Q: The target is bacterial small ribosomal subunit protein bS20: MPHRKSAFKHLRADEKKRQRNRAIKSAVKTAIKKVEQAIAEGDVEKAQMLFREAVSKLDRAAQKGVIKKGTAARKKSRLAHKLNKLIAQQQAAQAQETQAA

The starting minibinder is: PGPAARAIRRRNPILYEIMRDRLEDLFDEYPPGEPPTEAQAEAFVRSDFGDDPEIIAAYLELYREVRAERARQ

Computed backbone of the complex, before any changes:
């Protein structure tokens, strides 16, 4: 009986860790989707603000060991690439509009 | 890529990159050799991008490309 309670307590601790890790992973996914949505909407200021938040969550998740540091780096790089592409696209559109005028 | 995916890439290269990145992330959630099914990928795109038939077609074309590419690795 004592070993069953000890094993049960150990299993409950493992379940709590799994729940915490899932919550962190979910928050990271949501933060990334928010950045991508703002990029898709063409809202550079909002996308830049949300990008900083997503980077913070990715770094924190990697620091806690919830995701690998290489995974965090790749996701930050992909977000930065899409954000820079939006900024470049809007700068090119503004330059084209100025020339036409 | 297939014709729907090429059309999206030409018209909206940023959306194309978003779709491809989310598809790669979807595949990363599954064990190697047990990729997501096409039905699971379709449910994912409808949840994340809505029910636009052109977007769904483009996403599923990209899904098939990524699945084939990963099967060779």
């Amino acid at each position: 009986m004592p070993h069953r309670k000890s094993a049960f307590k150990h299993l409950r601790a493992d379940e709590k860790k799994r729940q915490r890790n899932r919550a962190i992973k979910s928050a990271v996914k949501t933060a990334i989707k928010k950045v991508e949505q703002a990029i898709a909407e063409g809202d550079v200021e909002k996308a830049q603000m949300l990008f900083r938040e997503a980077v913070s969550k990715l770094d924190r998740a990697a620091q806690k060991g919830v995701i690998k540091k290489g995974t965090a780096a790749r996701k930050k790089s992909r977000l930065a690439h899409k954000l820079n592409k939006l900024i470049a696209q809007q700068q090119a559109a503004q330059a084209q509009e100025t020339q036409a005028a | 890529p297939g014709p729907a995916a090429r059309a999206i890439r030409r018209r909206n290269p940023i959306l194309y990159e978003i779709m491809r990145d989310r598809l790669e992330d979807l595949f990363d959630e599954y064990p190697p050799g047990e990729p997501p099914t096409e039905a699971q990928a379709e449910a994912f795109v409808r949840s994340d991008f809505g029910d636009d038939p052109e977007i769904i077609a483009a996403y599923l074309e990209l899904y098939r490309e990524v699945r084939a590419e990963r099967a060779r690795q």

A: Every structure and change in binding described here is a prediction rather than a measurement.

Q: What happens when the binder changes aspartate 21 and aspartate 48 to tryptophan?

A: Predicted affinity falls sharply. In the parent, Asp21 forms salt bridges with the target's Arg78 and Lys82, and Asp48 with its Lys33. The mutant has no reliable placement, plausibly because bulky, neutral rings cannot replace those charge pairs. The starting design remains the parent.

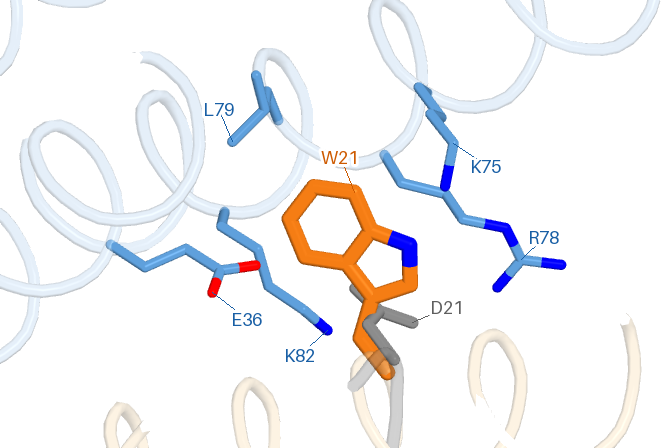
Aspartate 21 to tryptophan, with the old side chain gray, the new one orange, and target residues including Arg78 and Lys82 blue. Dashes in these pictures mark polar contacts in a single prediction; the text follows the consensus of the predictions, so the two can differ.

Q: What about glutamate 17 to tryptophan with arginine 22 to asparagine?

A: This mutant is far less likely to bind, by the model, and is dropped. Binder Glu17 pairs with target Lys85, and binder Arg22 with target Glu36. Removing both charges may explain why no clear pose emerges.

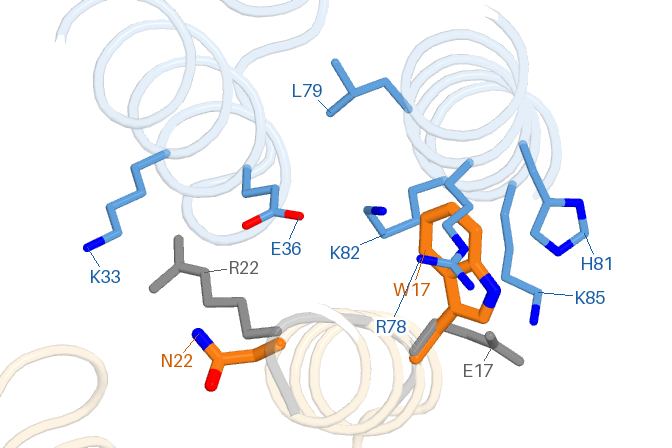
Glutamate 17 to tryptophan and arginine 22 to asparagine, overlaid on the parent's pose near target Glu36 and Lys85.

Q: And aspartate 21 to tryptophan with aspartate 48 to glutamate?

A: Predicted affinity decreases steeply, so the parent stays. The pose is uncertain even though position 48 keeps a negative charge for target Lys33. That casts suspicion on Trp21, although glutamate's extra length could also matter.

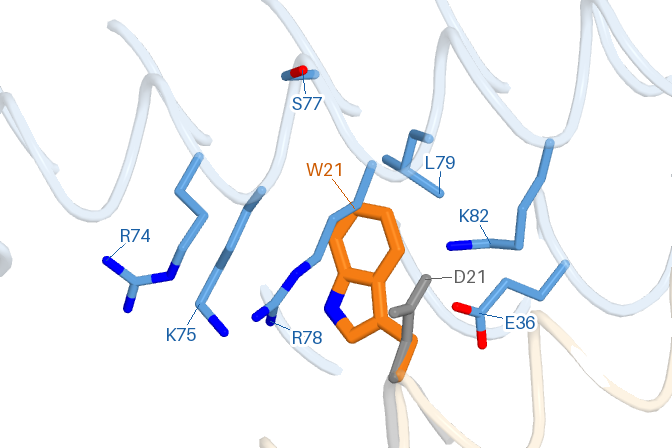
Aspartate 21 to tryptophan, overlaid on the parent's pose near target Arg78 and Lys82.

Q: How does glutamate 24 to aspartate fare with phenylalanine 44 to glutamine?

A: Predicted affinity rises, and this mutant becomes the parent. Binder Glu24 only grazes target Arg78, whereas Asp24 rests against it and forms a salt bridge. Binder position 44 makes no lasting contact either way. The shorter acid seems better placed, but neither mutation is tested alone.

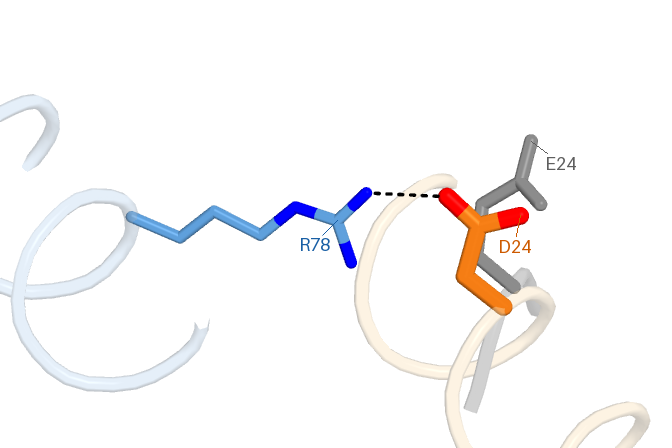
Glutamate 24 to aspartate beside target Arg78.

Q: What comes of tyrosine 30 to histidine plus glycine 33 to aspartate?

A: Predicted affinity is essentially unchanged, and neither mutation is kept. Both lie in a binder loop that has no persistent target contact before or after.

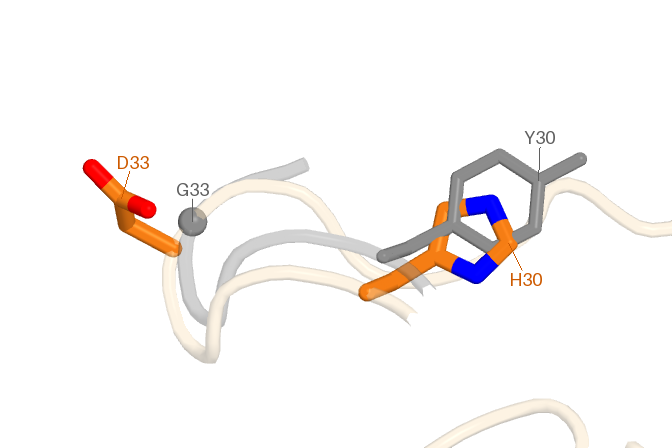
Tyrosine 30 to histidine and glycine 33 to aspartate, with no target residue close enough to draw.

Q: And isoleucine 14 to valine with aspartate 25 to serine?

A: Predicted affinity falls a long way, so the parent stands. Its Ile14 nestles against target Lys85, Leu86 and Gln89, while its Asp25 pairs with Lys75. The mutant sits differently, with Val14 against target Phe51 and Ser25 brushing target Gly70 and Ala73. Less bulk and a lost charge may undermine the original arrangement.

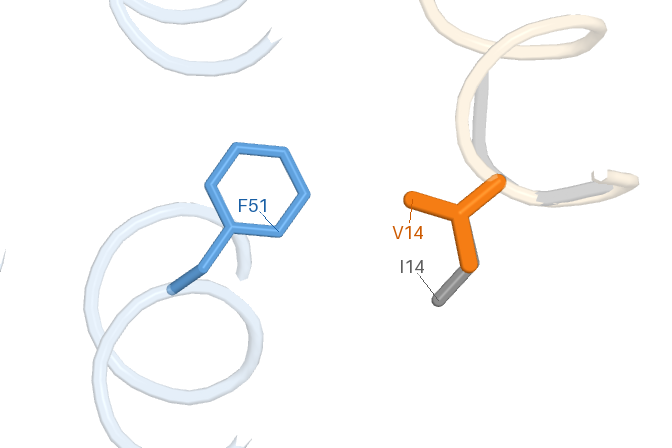
Isoleucine 14 to valine near target Phe51, with the parent overlaid on the mutant's pose.

Q: What about glutamate 17 to glycine with aspartate 21 to tryptophan?

A: By the model, binding is much less likely, and the mutant is discarded. The parent's Glu17 hydrogen-bonds to target His81 besides pairing with Lys85. Glycine offers neither interaction and may loosen the helix, while Trp21 lacks the charge for target Arg78 and Lys82. No dependable pose results.

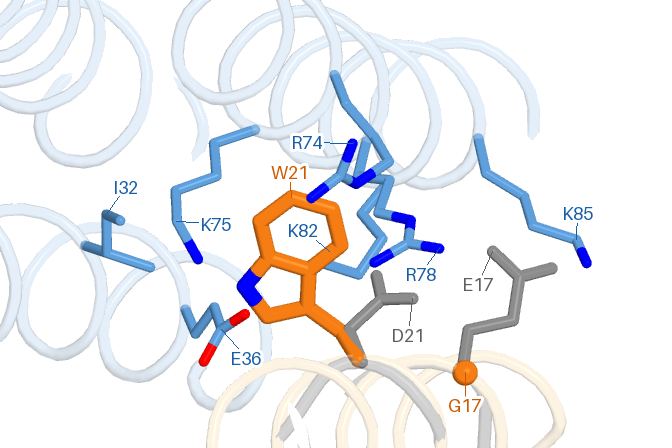
Glutamate 17 to glycine and aspartate 21 to tryptophan, overlaid on the parent's pose near target Arg78, Lys82 and Lys85.

Q: How about aspartate 21 to asparagine with aspartate 48 to glutamate?

A: Predicted affinity decreases greatly, leaving the parent in place. Asparagine nearly matches Asp21 in shape, yet the pose becomes unclear. This suggests that target Arg78 and Lys82 need the charge, though lengthening the binder's partner for target Lys33 may contribute.

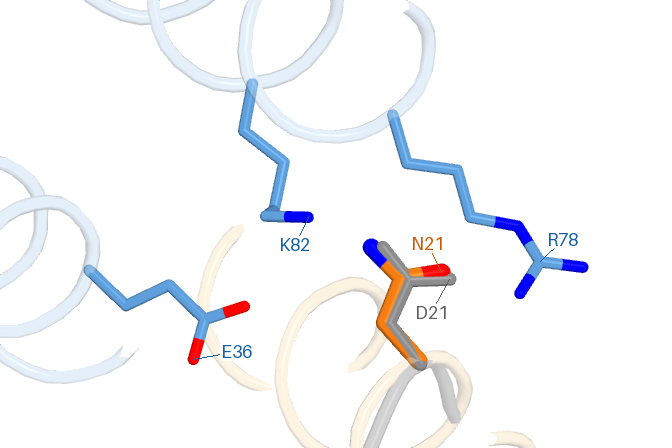
Aspartate 21 to asparagine, overlaid on the parent's pose near target Glu36, Arg78 and Lys82.

Q: And isoleucine 18 to arginine with aspartate 21 to glutamate?

A: A large fall in predicted affinity rules this pair out. Binder Ile18 lies against target Glu36 and Lys82, and binder Asp21 bridges to that same lysine. Longer side chains may crowd this spot, but there is no trustworthy pose to check.

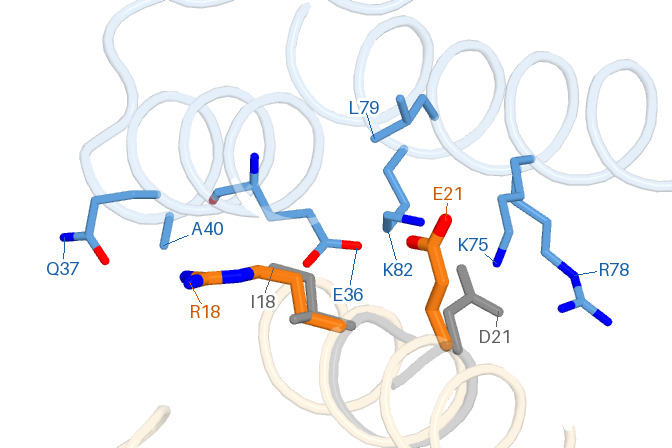
Isoleucine 18 to arginine and aspartate 21 to glutamate, overlaid on the parent's pose near target Glu36, Arg78 and Lys82.

Q: What does glutamate 17 to isoleucine do alongside isoleucine 18 to leucine?

A: Predicted affinity falls heavily, and the parent is retained. Ile17 cannot reproduce glutamate's polar bonds to target His81 and Lys85, and leucine's different branching may fit poorly against target Lys82. The mutant's placement is unresolved.

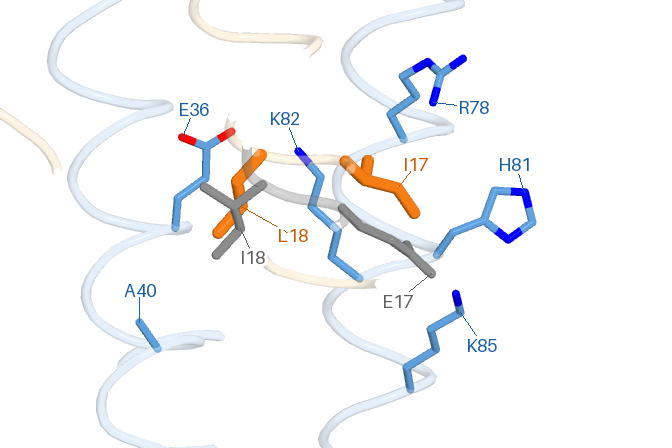
Glutamate 17 to isoleucine and isoleucine 18 to leucine near target His81, Lys82 and Lys85.

Q: And glutamate 17 to tyrosine with isoleucine 18 to asparagine?

A: The model finds this mutant far less likely to bind, so it is set aside. It lacks a convincing pose, perhaps because it gives up both the acid facing target Lys85 and the nonpolar surface against target Lys82.

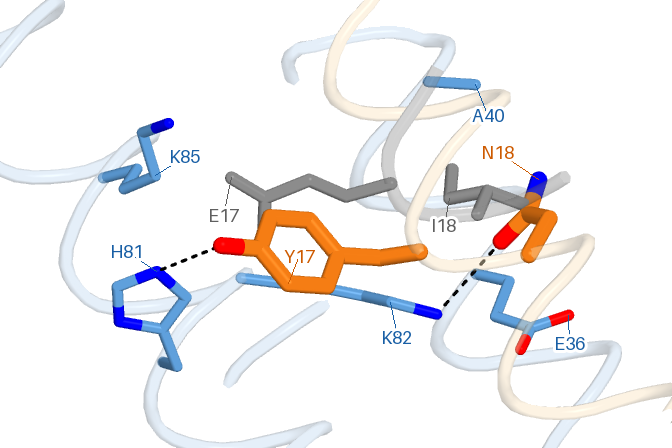
Glutamate 17 to tyrosine and isoleucine 18 to asparagine near target Glu36, Lys82 and Lys85.

Q: What about isoleucine 14 to lysine with isoleucine 18 to tyrosine?

A: Predicted affinity decreases sharply, and neither carries forward. Lys14 would put a positive charge where isoleucine meets target Lys85 and Leu86, and Tyr18 may be too large beside target Glu36. The model cannot place the mutant with confidence.

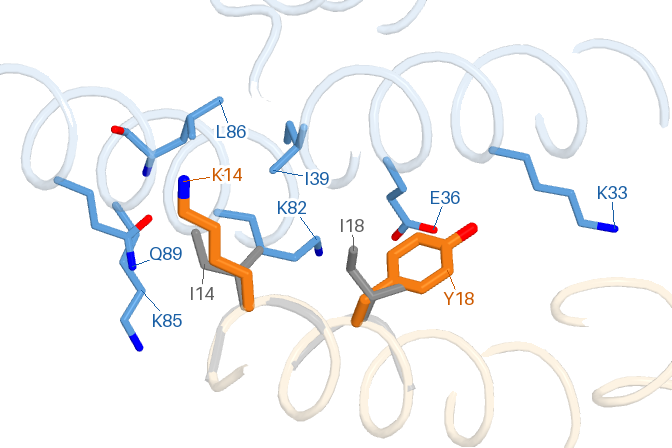
Isoleucine 14 to lysine and isoleucine 18 to tyrosine, overlaid on the parent's pose near target Glu36, Lys85 and Leu86.

Q: How does glycine 33 to aspartate fare with phenylalanine 49 to arginine?

A: Predicted affinity increases, making this the new parent. On the binder's third helix, Phe49 has no stable target contact, but Arg49, a long hydrogen-bond donor, reaches target Gln37. Binder Arg22 also shifts its packing from target Lys33 to Glu36. Binder Asp33 makes no lasting contact, so Arg49 is the likelier contributor, though it is not isolated.

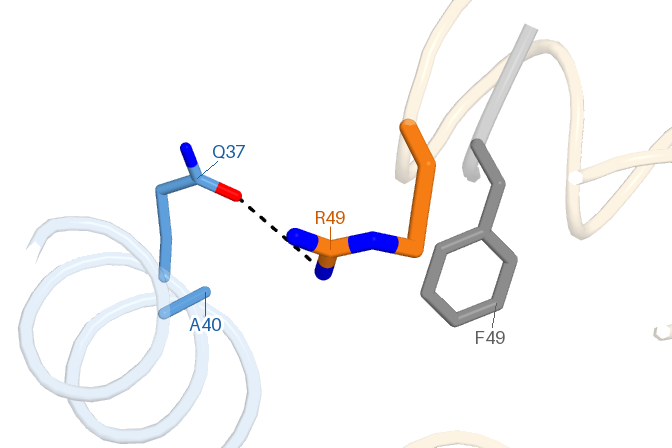
Phenylalanine 49 to arginine near target Gln37 and Ala40.

Q: And isoleucine 14 to glutamate with glutamate 17 to arginine?

A: Binding becomes much less likely in the model, so the parent holds. Glu14 replaces a nonpolar contact with target Leu86, and Arg17 reverses the charge facing target Lys85. Either could account for the uncertain pose.

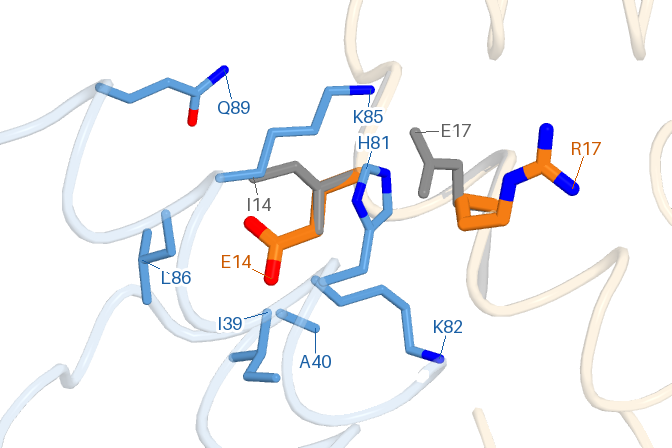
Isoleucine 14 to glutamate and glutamate 17 to arginine, overlaid on the parent's pose near target Lys85 and Leu86.

Q: What about isoleucine 18 to histidine with aspartate 25 to glutamine?

A: Predicted affinity falls steeply, and both are dropped. The parent's Ile18 now touches target Ala40 as well as Glu36 and Lys82. A polar ring may suit that patch poorly, and Gln25 cannot form a salt bridge with target Lys75. No reliable pose appears.

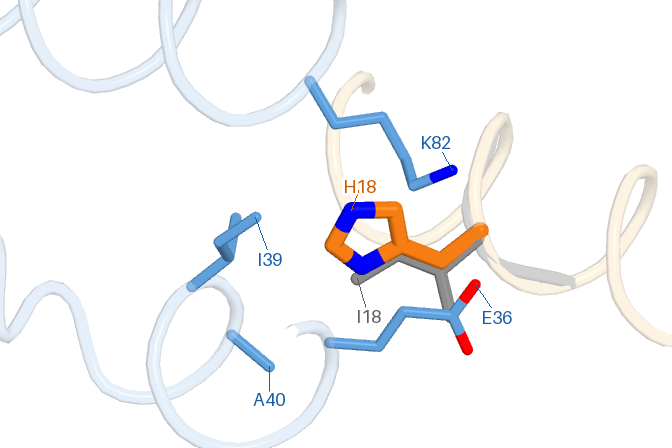
Isoleucine 18 to histidine, overlaid on the parent's pose near target Glu36, Ala40 and Lys82.

Q: What follows from tyrosine 16 to histidine with arginine 49 to phenylalanine?

A: Predicted affinity decreases, so the parent stays. The hydrogen bond to target Gln37 disappears, and binder Arg22 shifts its packing back to target Lys33. Binder position 16 has no sustained contact in either form, which supports a role for Arg49 without excluding an effect of His16.

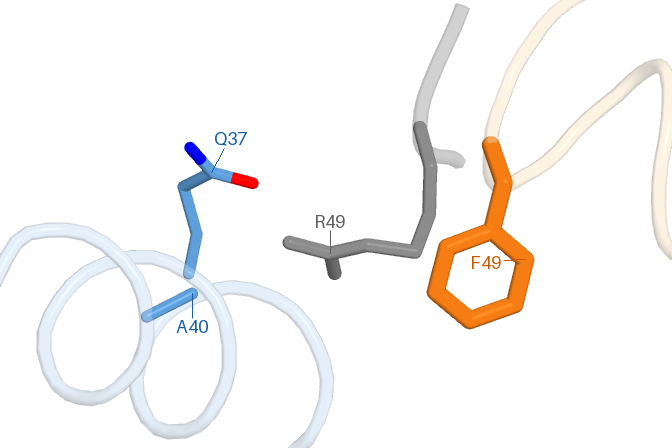
Arginine 49 to phenylalanine near target Gln37 and Ala40.

Q: And isoleucine 18 to asparagine with aspartate 24 to tyrosine?

A: There is a large decrease in predicted affinity, and the mutant is not kept. Its pose is doubtful, plausibly because it loses nonpolar packing around target Ala40 and an acid paired with target Arg78.

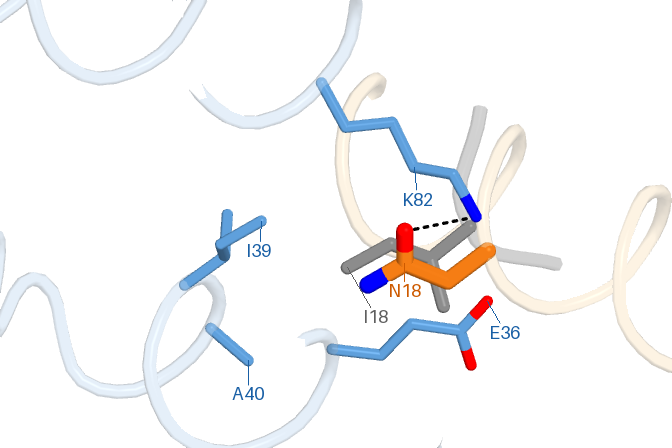
Isoleucine 18 to asparagine, overlaid on the parent's pose near target Glu36, Ala40 and Lys82.

Q: Which design comes out best overall?

A: The one combining glutamate 24 to aspartate, glycine 33 to aspartate, phenylalanine 44 to glutamine and phenylalanine 49 to arginine. Its predicted affinity is far above that of the start, and its interface is modelled with confidence.

Its sequence is: PGPAARAIRRRNPILYEIMRDRLDDLFDEYPPDEPPTEAQAEAQVRSDRGDDPEIIAAYLELYREVRAERARQ

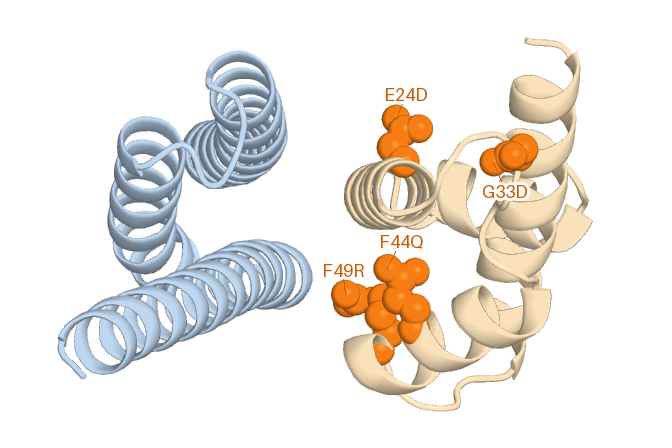
The whole final complex, with the target pale blue, the binder pale orange and side chains that differ from the start as orange spheres.

Q: What does this target want from a binder?

A: The predictions favor an acidic second helix facing the target's basic side chains. Binder Glu17 pairs with target Lys85, and likewise Asp21 with Arg78 and Lys82, Asp24 with Arg78, Asp25 with Lys75, Asp28 with Arg74, and Glu29 with Lys29. Isoleucines at binder positions 14 and 18 supply nonpolar packing. Alongside them, binder Arg22, Asp48 and Arg49 engage target Glu36, Lys33 and Gln37, respectively.

The predictions disfavor removing the central acids or making those isoleucines polar, charged or bulky. Every mutant touching binder position 14, 17, 18 or 21 loses much predicted affinity, even with conservative replacements, although paired mutations leave individual blame uncertain. The modelled gains preserve that core and add polar contacts at its edges.